# Nanobody swaps against a Ligilactobacillus phage protein

The target was a phage protein from Ligilactobacillus.

Target sequence: MDWEKFFKDVMNWMNAANIMLKNYPIDSAEYWKWVIDTTGRIEKRYDGHPLVVGIMVAIIRYQDEIAQDMIAKKESENAGVGV

Starting nanobody, numbered sequentially along the chain: QVQLQESGGGLVQAGGSLRLSCAASGSDFTIIRMGWYRQAPGKLRELVAAIDFLGGTKYADSVKGRFTISRDNAKNTVYLQMNSLKAEDTAVYYCNARILRGDSLSRYWGQGTQVTVSS

Co-folded model of the target and the binder:
């Protein structure tokens, strides 16, 4: 297992995600199509290595939590629900 | 269109077990995350457990070690195995999914299934 290559892939992914997020909100279909495709490629590249998958899961969970918070705020504002 | 169908709720004695199922049906979609929320009378809806498209899981602290979420990708179904049930687990359990279909990303909710834990 080439850990230096893997963590370089993670760093490159995070940099690319920053670029994507300038054009597409974190709760958008465009962003998540990119996320699914690119994280799936990393998983396959490392043959589903359990630690590689675990690290990618942590990154995805963090981003999904941010997206869910954004969706919840939008739903609260649209529904006119107070604090 | 995508539809979520829940099953497996009911009445069970404290210390018992239930298994909830939620099946997503429709065409040409990808499930980003599926899971379960619950709401007891007079309380806010809370996350119970979720599983994402890579198999990563998340649990509420109150259910860790007692509940297990799993999935069957061939059937687009998630299961919630609920063991060592307590009265405080009594709630309506709602299936929830974030689903990508074409150029649309949406959240879907099930109708809810009642779980009642008697002492």
């Amino acid at each position: 297992m080439d850990w230096e290559k893997f963590f370089k892939d993670v760093m490159n992914w995070m940099n690319a995600a920053n670029i994507m997020l300038k054009n597409y909100p974190i709760d958008s279909a465009e962003y998540w199509k990119w996320v699914i495709d690119t994280t799936g490629r990393i998983e396959k590249r490392y043959d589903g290595h359990p630690l590689v998958v675990g690290i990618m899961v942590a990154i995805i969970r963090y981003q999904d939590e941010i997206a869910q918070d954004m969706i919840a705020k939008k739903e609260s504002e649209n529904a006119g629900v107070g604090v | 269109q995508v539809q979520l169908q829940e099953s497996g709720g009911g009445l069970v004695q404290a210390g018992g077990s239930l298994r909830l199922s939620c099946a997503a049906s429709g065409s040409d979609f990808t499930i980003i995350r599926m899971g379960w929320y619950r709401q007891a009378p007079g309380k806010l809806r809370e996350l119970v457990a979720a599983i994402d498209f890579l198999g990563g899981t998340k649990y509420a602290d109150s259910v860790k070690g007692r509940f297990t979420i799993s999935r069957d990708n061939a059937k687009n179904t998630v299961y919630l195995q609920m063991n060592s049930l307590k009265a405080e687990d009594t709630a309506v359990y709602y299936c929830n999914a974030r689903i990508l279909r074409g150029d649309s990303l949406s959240r879907y909710w099930g109708q809810g299934t009642q779980v009642t834990v008697s002492s």

However plausible they seem, the structures and binding effects described here were all computed, not measured.

## 1. Candidate F53Y/G56A

The starting nanobody served as the first template. In its CDR2 loop, Phe53 rested against target Ile36 and Ile60, while Gly56 grazed target Val57 and Arg61.

Predicted binding by the F53Y/G56A variant trailed that of the template. No reliable complex emerged, so the new contacts were unknown. A tyrosine hydroxyl may have been costly to bury between two isoleucines, but the alanine could also have been responsible.

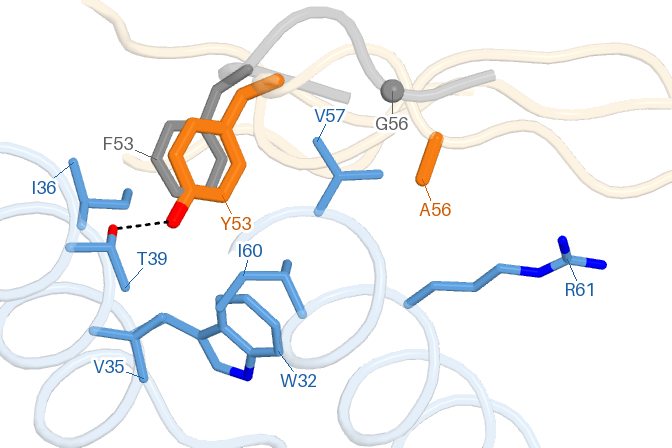
F53Y/G56A near target Ile36, Val57, Ile60 and Arg61, with old side chains in gray, new ones in orange and target residues in blue. Dashes in these pictures mark polar contacts in a single prediction; the text follows the consensus of the predictions, so the two can differ.

## 2. Candidate L54Y/L100Q

Binder Leu54 lay against target Met56, Val57 and Ile60. In CDR3, Leu100 touched target Ala29 and Lys33.

With L54Y/L100Q made, recognition of the target was expected to deteriorate. The nanobody could not be placed with confidence. Both swaps put polar groups where leucines had been, which may have spoiled hydrophobic packing at either site.

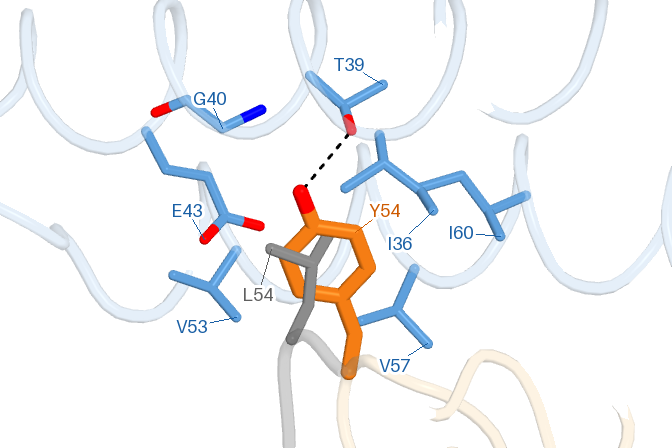
L54Y beside target Glu43, Val53, Val57 and Ile60.

## 3. Candidate F53S/T57W/R98P

Binder Phe53 covered target Ile36 and Ile60, Thr57 made a backbone hydrogen bond to target Arg61, and Arg98 formed a salt bridge with target Asp64.

The model suggested that F53S/T57W/R98P left affinity lower than before. It offered no trustworthy arrangement of the chains. Serine lacks the ring that had covered the isoleucines, tryptophan adds bulk, and proline constrains the backbone, so any of the three could have contributed.

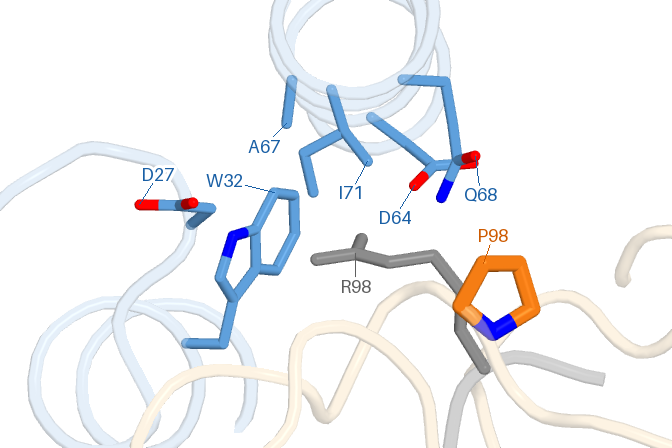
R98P among target Asp27, Trp32, Asp64 and Ile71.

## 4. Candidate G56K/S104Q

Binder Gly56 only brushed target Val57 and Arg61, and Ser104 had similarly faint contact with target Ala29.

Computed binding by G56K/S104Q fell short of the template's. The binding geometry was uncertain, and the old contacts explained little. Lysine might have been repelled by target Arg61, or the loop might have needed the backbone freedom of glycine.

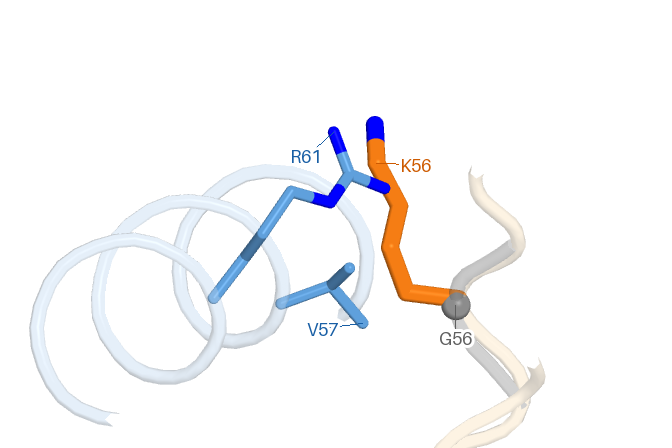
G56K laid onto the template's pose, near target Val57 and Arg61.

## 5. Candidate T57Y/R107Y

Binder Thr57 had its backbone hydrogen bond to target Arg61. In CDR3, Arg107 reached three target residues, hydrogen bonding to Gln68, leaning on Ile71 and pairing with Glu75.

Recognition was predicted to worsen once T57Y/R107Y was made. No dependable pose was found. A rigid ring at binder position 107 may have reached the polar partners less easily than a flexible chain, although its effect could not be separated from that of T57Y.

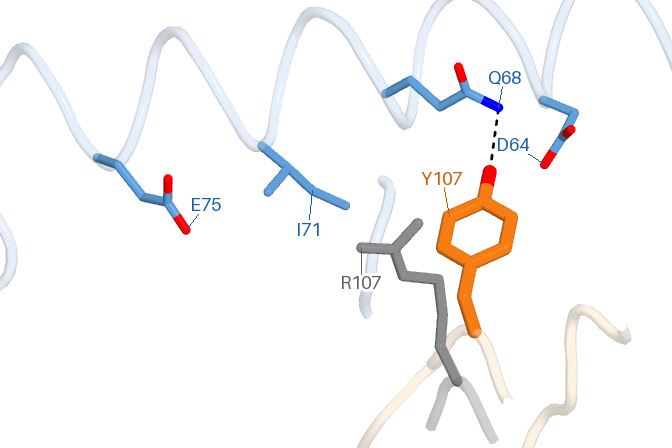
R107Y near target Gln68, Ile71 and Glu75.

## 6. Candidate D52T/L54R

The template was still the starting nanobody. Its Asp52 skimmed target Val57 and Ile60, and its Leu54 sat on target Met56, Val57 and Ile60.

The model put affinity far higher after D52T/L54R, and this candidate became the template. Thr52 settled against target Ile60 and Asp64, while Arg54 kept contact with Ile60 and formed a salt bridge with target Glu43. Elsewhere, binder Arg33 gained packing against target Asp64 and Gln68, as did Phe53 against target Trp32. The salt bridges from binder Lys58 to target Glu65 and from binder Arg98 to target Asp64 disappeared.

Threonine probably relieved the cost of holding a negative charge near hydrophobic residues and Asp64. Arginine seemed suited to a surface with both hydrophobic and acidic parts, having a hydrocarbon stem and a positive tip. Neither swap was tried alone, so the credit belonged to the pair.

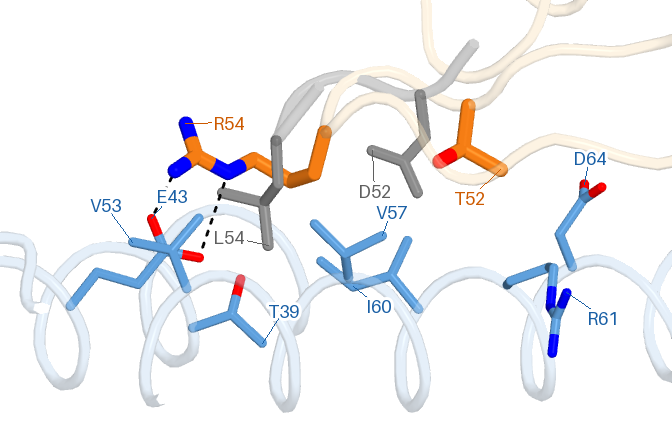
D52T/L54R among target Glu43, Val57, Ile60 and Asp64.

## 7. Candidate I32F/G56W/L105H

In the new template, CDR1 residue Ile32 nestled against target Trp32 and Ile36. Binder Gly56 grazed target Val57 and Arg61, and Leu105 covered target Ser28, Ala29 and Trp32.

Modelled binding by I32F/G56W/L105H lagged far behind that of the template. No convincing complex was obtained. Two aliphatic neighbors of target Trp32 had become rings, which may have fitted poorly, and tryptophan in place of glycine could have strained CDR2.

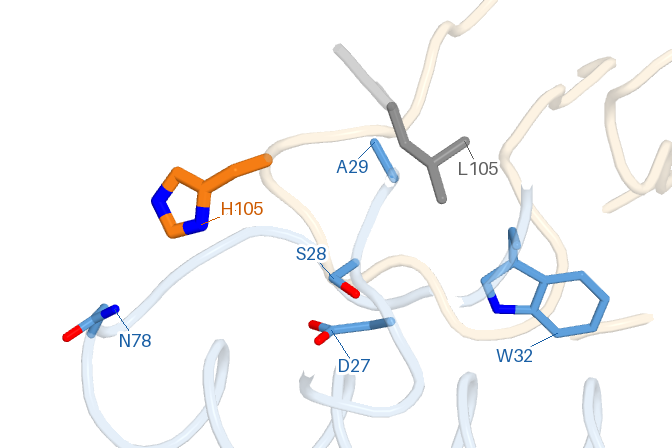
L105H superimposed on the template's pose, near target Ser28, Ala29 and Trp32.

## 8. Candidate I32F/R98M/R107L

Binder Ile32 touched target Trp32 and Ile36. Arg98 now lay against target Asp27 and Ile71 and hydrogen bonded to the Asp27 backbone, while Arg107 contacted target Ile71 and paired with Glu75.

With I32F/R98M/R107L in place, recognition was expected to deteriorate sharply. The new contacts could not be established. Methionine and leucine side chains cannot donate hydrogen bonds, so the loss of both polar links was a likely cost. Crowding by binder Phe32 was also possible.

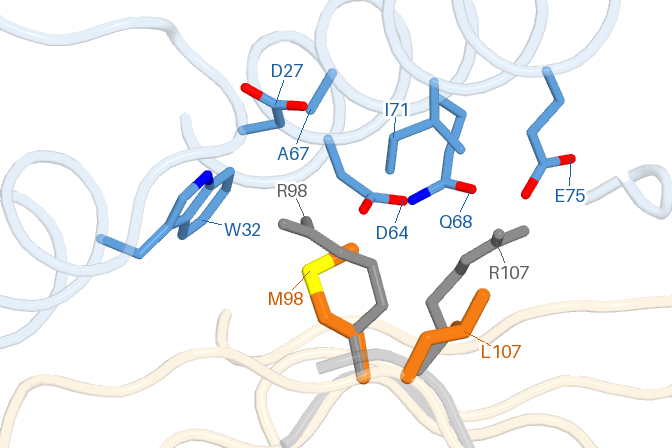
R98M/R107L laid onto the template's pose, near target Asp27, Ile71 and Glu75.

## 9. Candidate G55F/G102T

Binder Gly55 made glancing contact with target Val57, and Gly102 formed a backbone hydrogen bond to target Lys33.

The model indicated that G55F/G102T left affinity much lower. Phe55 found no lasting partner, and Thr102 only brushed Lys33. Binder Asp103 lost its salt bridge to that lysine, while Thr52 and Lys58 lost their packing against target Ile60 and Glu65, respectively. Binder Arg98 regained its bridge to target Asp64. Such scattered changes suggested that replacing one or both glycines had shifted the loops.

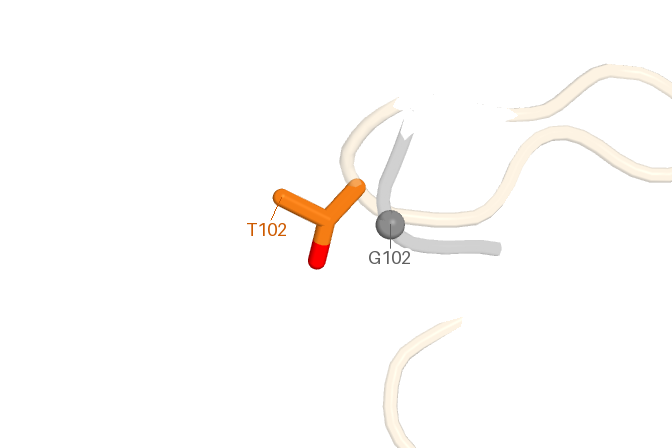
G102T, with no target residue close enough to be drawn.

## 10. Candidate F53M/T57A/D103R

Binder Phe53 fitted against target Trp32, Ile36 and Ile60. Thr57 by now scarcely met target Arg61, and Asp103 formed a salt bridge with target Lys33.

Predicted binding by F53M/T57A/D103R fell far below the template's. No pose was secure enough to inspect. The charge reversal probably turned attraction to Lys33 into repulsion, and methionine may have filled the hydrophobic patch less well than a flat ring.

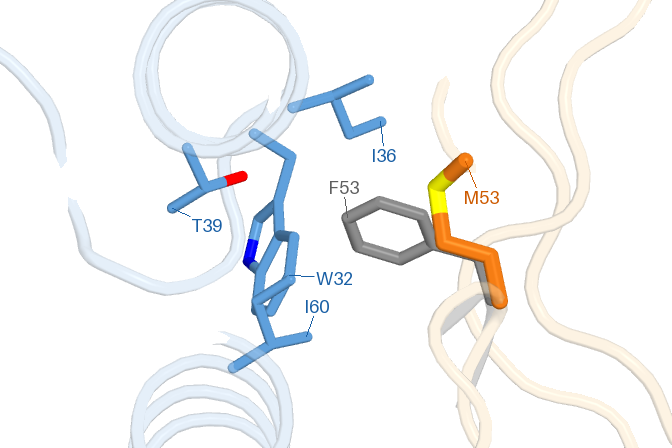
F53M beside target Trp32, Ile36, Thr39 and Ile60.

## 11. Candidate K58T/S106D/R107Q

Binder Lys58 lay along target Glu65, and Ser106 had no regular target partner. Arg107 rested on target Ile71 and formed a salt bridge with Glu75.

Recognition was predicted to improve with K58T/S106D/R107Q, and all three swaps were carried into the template. Gln107 hydrogen bonded to target Glu75, and binder Arg33 gained a hydrogen bond to target Gln68. Thr58 only skimmed target Arg61 and Glu65, while Asp106 made no persistent contact.

A neutral donor therefore seemed an adequate partner for Glu75. The added Arg33 bond may have helped, but the contacts did not reveal which swap produced the gain.

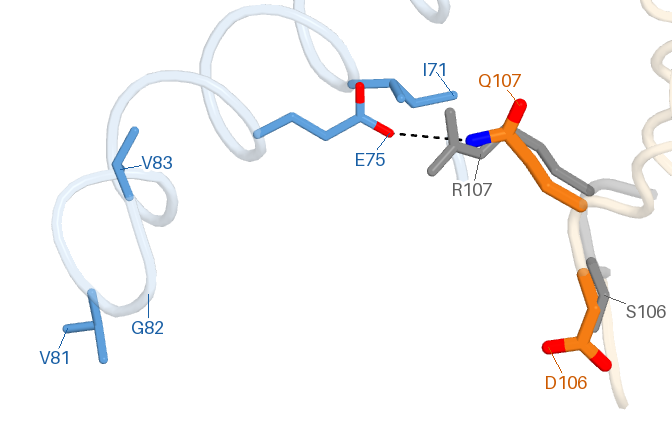
S106D/R107Q with target Ile71, Glu75 and Val81.

## 12. Candidate T52L/R54K/G56A

Binder Thr52 touched target Ile60 and Asp64, and Arg54 lay on Ile60 while pairing with target Glu43. Gly56 lightly met target Val57 and Arg61.

According to the model, T52L/R54K/G56A left affinity lower than before. Yet Leu52 added contact with target Arg61, Lys54 kept the Glu43 bridge and added target Val57, and Ala56 pressed against Arg61. Elsewhere, packing was lost between binder Arg33 and target Asp64, and between binder Arg98 and target Asp27. Extra bulk in CDR2 may have bought local contact at the expense of the other loops' fit.

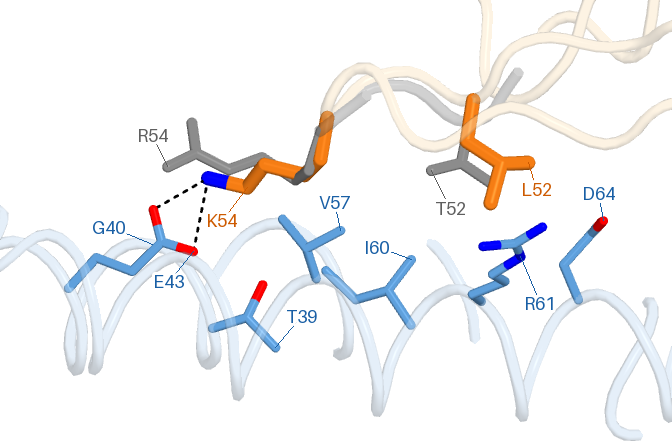
T52L/R54K among target Glu43, Val57, Ile60, Arg61 and Asp64.

## 13. Candidate G55Y/T58I

Binder Gly55 grazed target Val57, and Thr58 made faint contact with target Arg61 and Glu65.

Computed binding by G55Y/T58I trailed the template's by a wide margin. Ile58 leaned on target Arg61, but Tyr55 found no stable partner. Binder Arg98 and Leu105 lost their packing against target Asp27 and Ser28, respectively. As in candidate 9, an aromatic residue at binder position 55 added no lasting contact, hinting that glycine mattered there for loop shape.

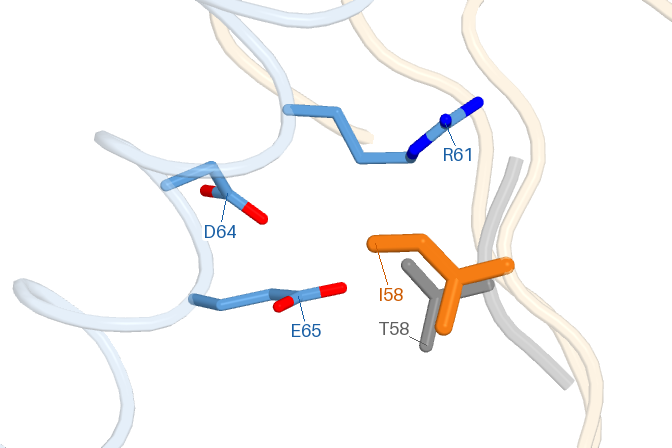
T58I near target Arg61, Asp64 and Glu65.

## 14. Candidate R54L/L105K

Binder Arg54 bridged to target Glu43 and touched Ile60, while Leu105 lay across target Ser28, Ala29 and Trp32.

Once R54L/L105K was made, recognition was expected to decline steeply. The model settled on no reliable complex. Returning to leucine ruled out the Glu43 salt bridge, and lysine brought a charge to a largely nonpolar patch. Either could have accounted for the loss.

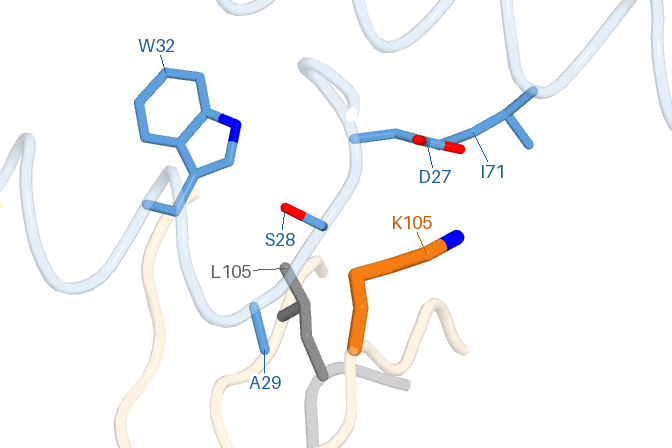
L105K near target Asp27, Ser28, Ala29 and Trp32.

## 15. Candidate R54Y/G102D/D103K

Binder Arg54 engaged target Glu43 and Ile60. Gly102 now only brushed target Lys33, with which Asp103 formed a salt bridge.

The model suggested that R54Y/G102D/D103K left affinity far lower. Tyr54 rested on target Val57 and Ile60, Asp102 had no consistent partner, and Lys103 just reached target Ala29. Binder Arg98 also lost its packing against target Asp27. The salt bridges to Glu43 and Lys33 were both gone, and hydrophobic contact apparently could not compensate.

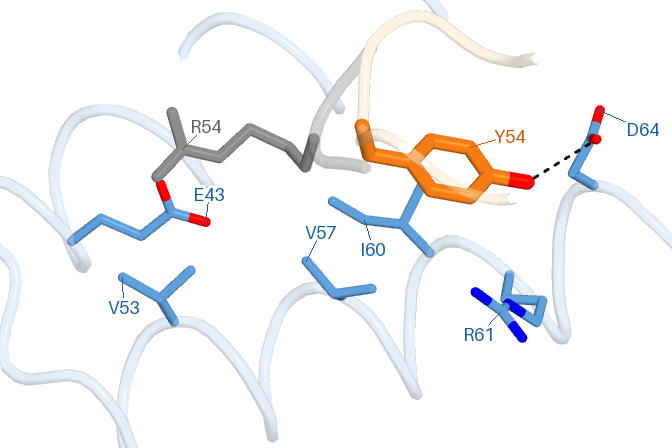
R54Y beside target Glu43, Val57 and Ile60.

## 16. Candidate I32W/R54N

Binder Ile32 sat against target Trp32 and Ile36, and Arg54 contacted target Ile60 while bridging to Glu43.

Predicted binding by I32W/R54N was much weaker than the template's. Its pose remained unresolved. Asparagine, short and neutral, was probably a poor partner for Glu43, and tryptophan may have been too large for the space isoleucine had occupied.

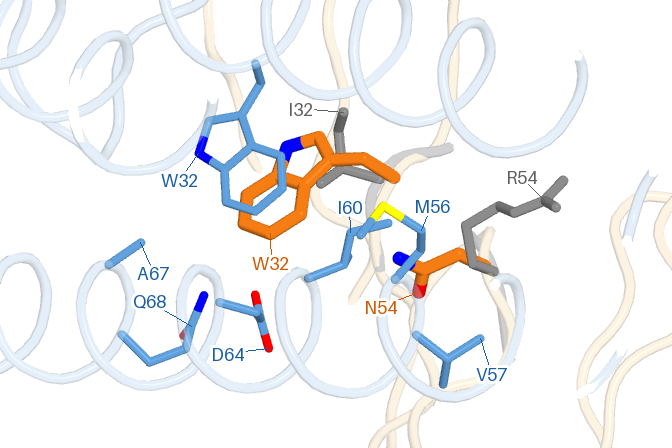
I32W/R54N laid onto the template's pose, near target Trp32, Val57, Ile60 and Asp64.

## What the predictions favored

The best design was candidate 11, which carried D52T/L54R/K58T/S106D/R107Q and was predicted to bind far better than the starting nanobody.

Final sequence: QVQLQESGGGLVQAGGSLRLSCAASGSDFTIIRMGWYRQAPGKLRELVAAITFRGGTTYADSVKGRFTISRDNAKNTVYLQMNSLKAEDTAVYYCNARILRGDSLDQYWGQGTQVTVSS

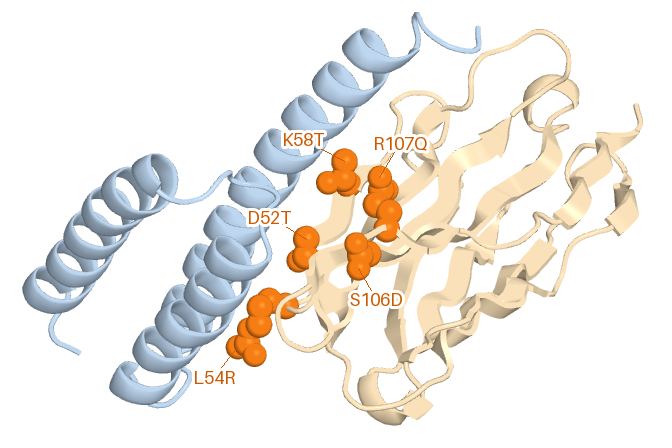
The whole final complex, with the target in pale blue, the binder in pale orange and side chains that differ from the start as orange spheres.

The predictions favored a hydrophobic center on the binder. Ile32 and the aromatic Phe53 covered target Trp32 and Ile36, with Phe53 also reaching Ile60. Binder Leu100 and Leu105 met the target around Ala29, and a small, neutral Thr52 fitted against target Ile60 and Asp64.

Around this center, they favored complementary polar side chains. Binder Arg54 paired with target Glu43, binder Arg33 with target Asp64 and Gln68, and binder Asp103 with target Lys33. Flexible hydrogen bond donors suited two further binder positions, with Arg98 reaching the backbone of target Asp27 and Gln107 reaching target Glu75.

Because swaps always came in groups, preferences at single positions remained inferences. Within that limit, the predictions argued against aromatic residues at binder position 32, replacing Phe53, Gly55, Gly56 or Gly102, and making Leu100 or Leu105 polar. They also disfavored losing Arg98, removing the positive charge at position 54 and reversing the negative charge at position 103.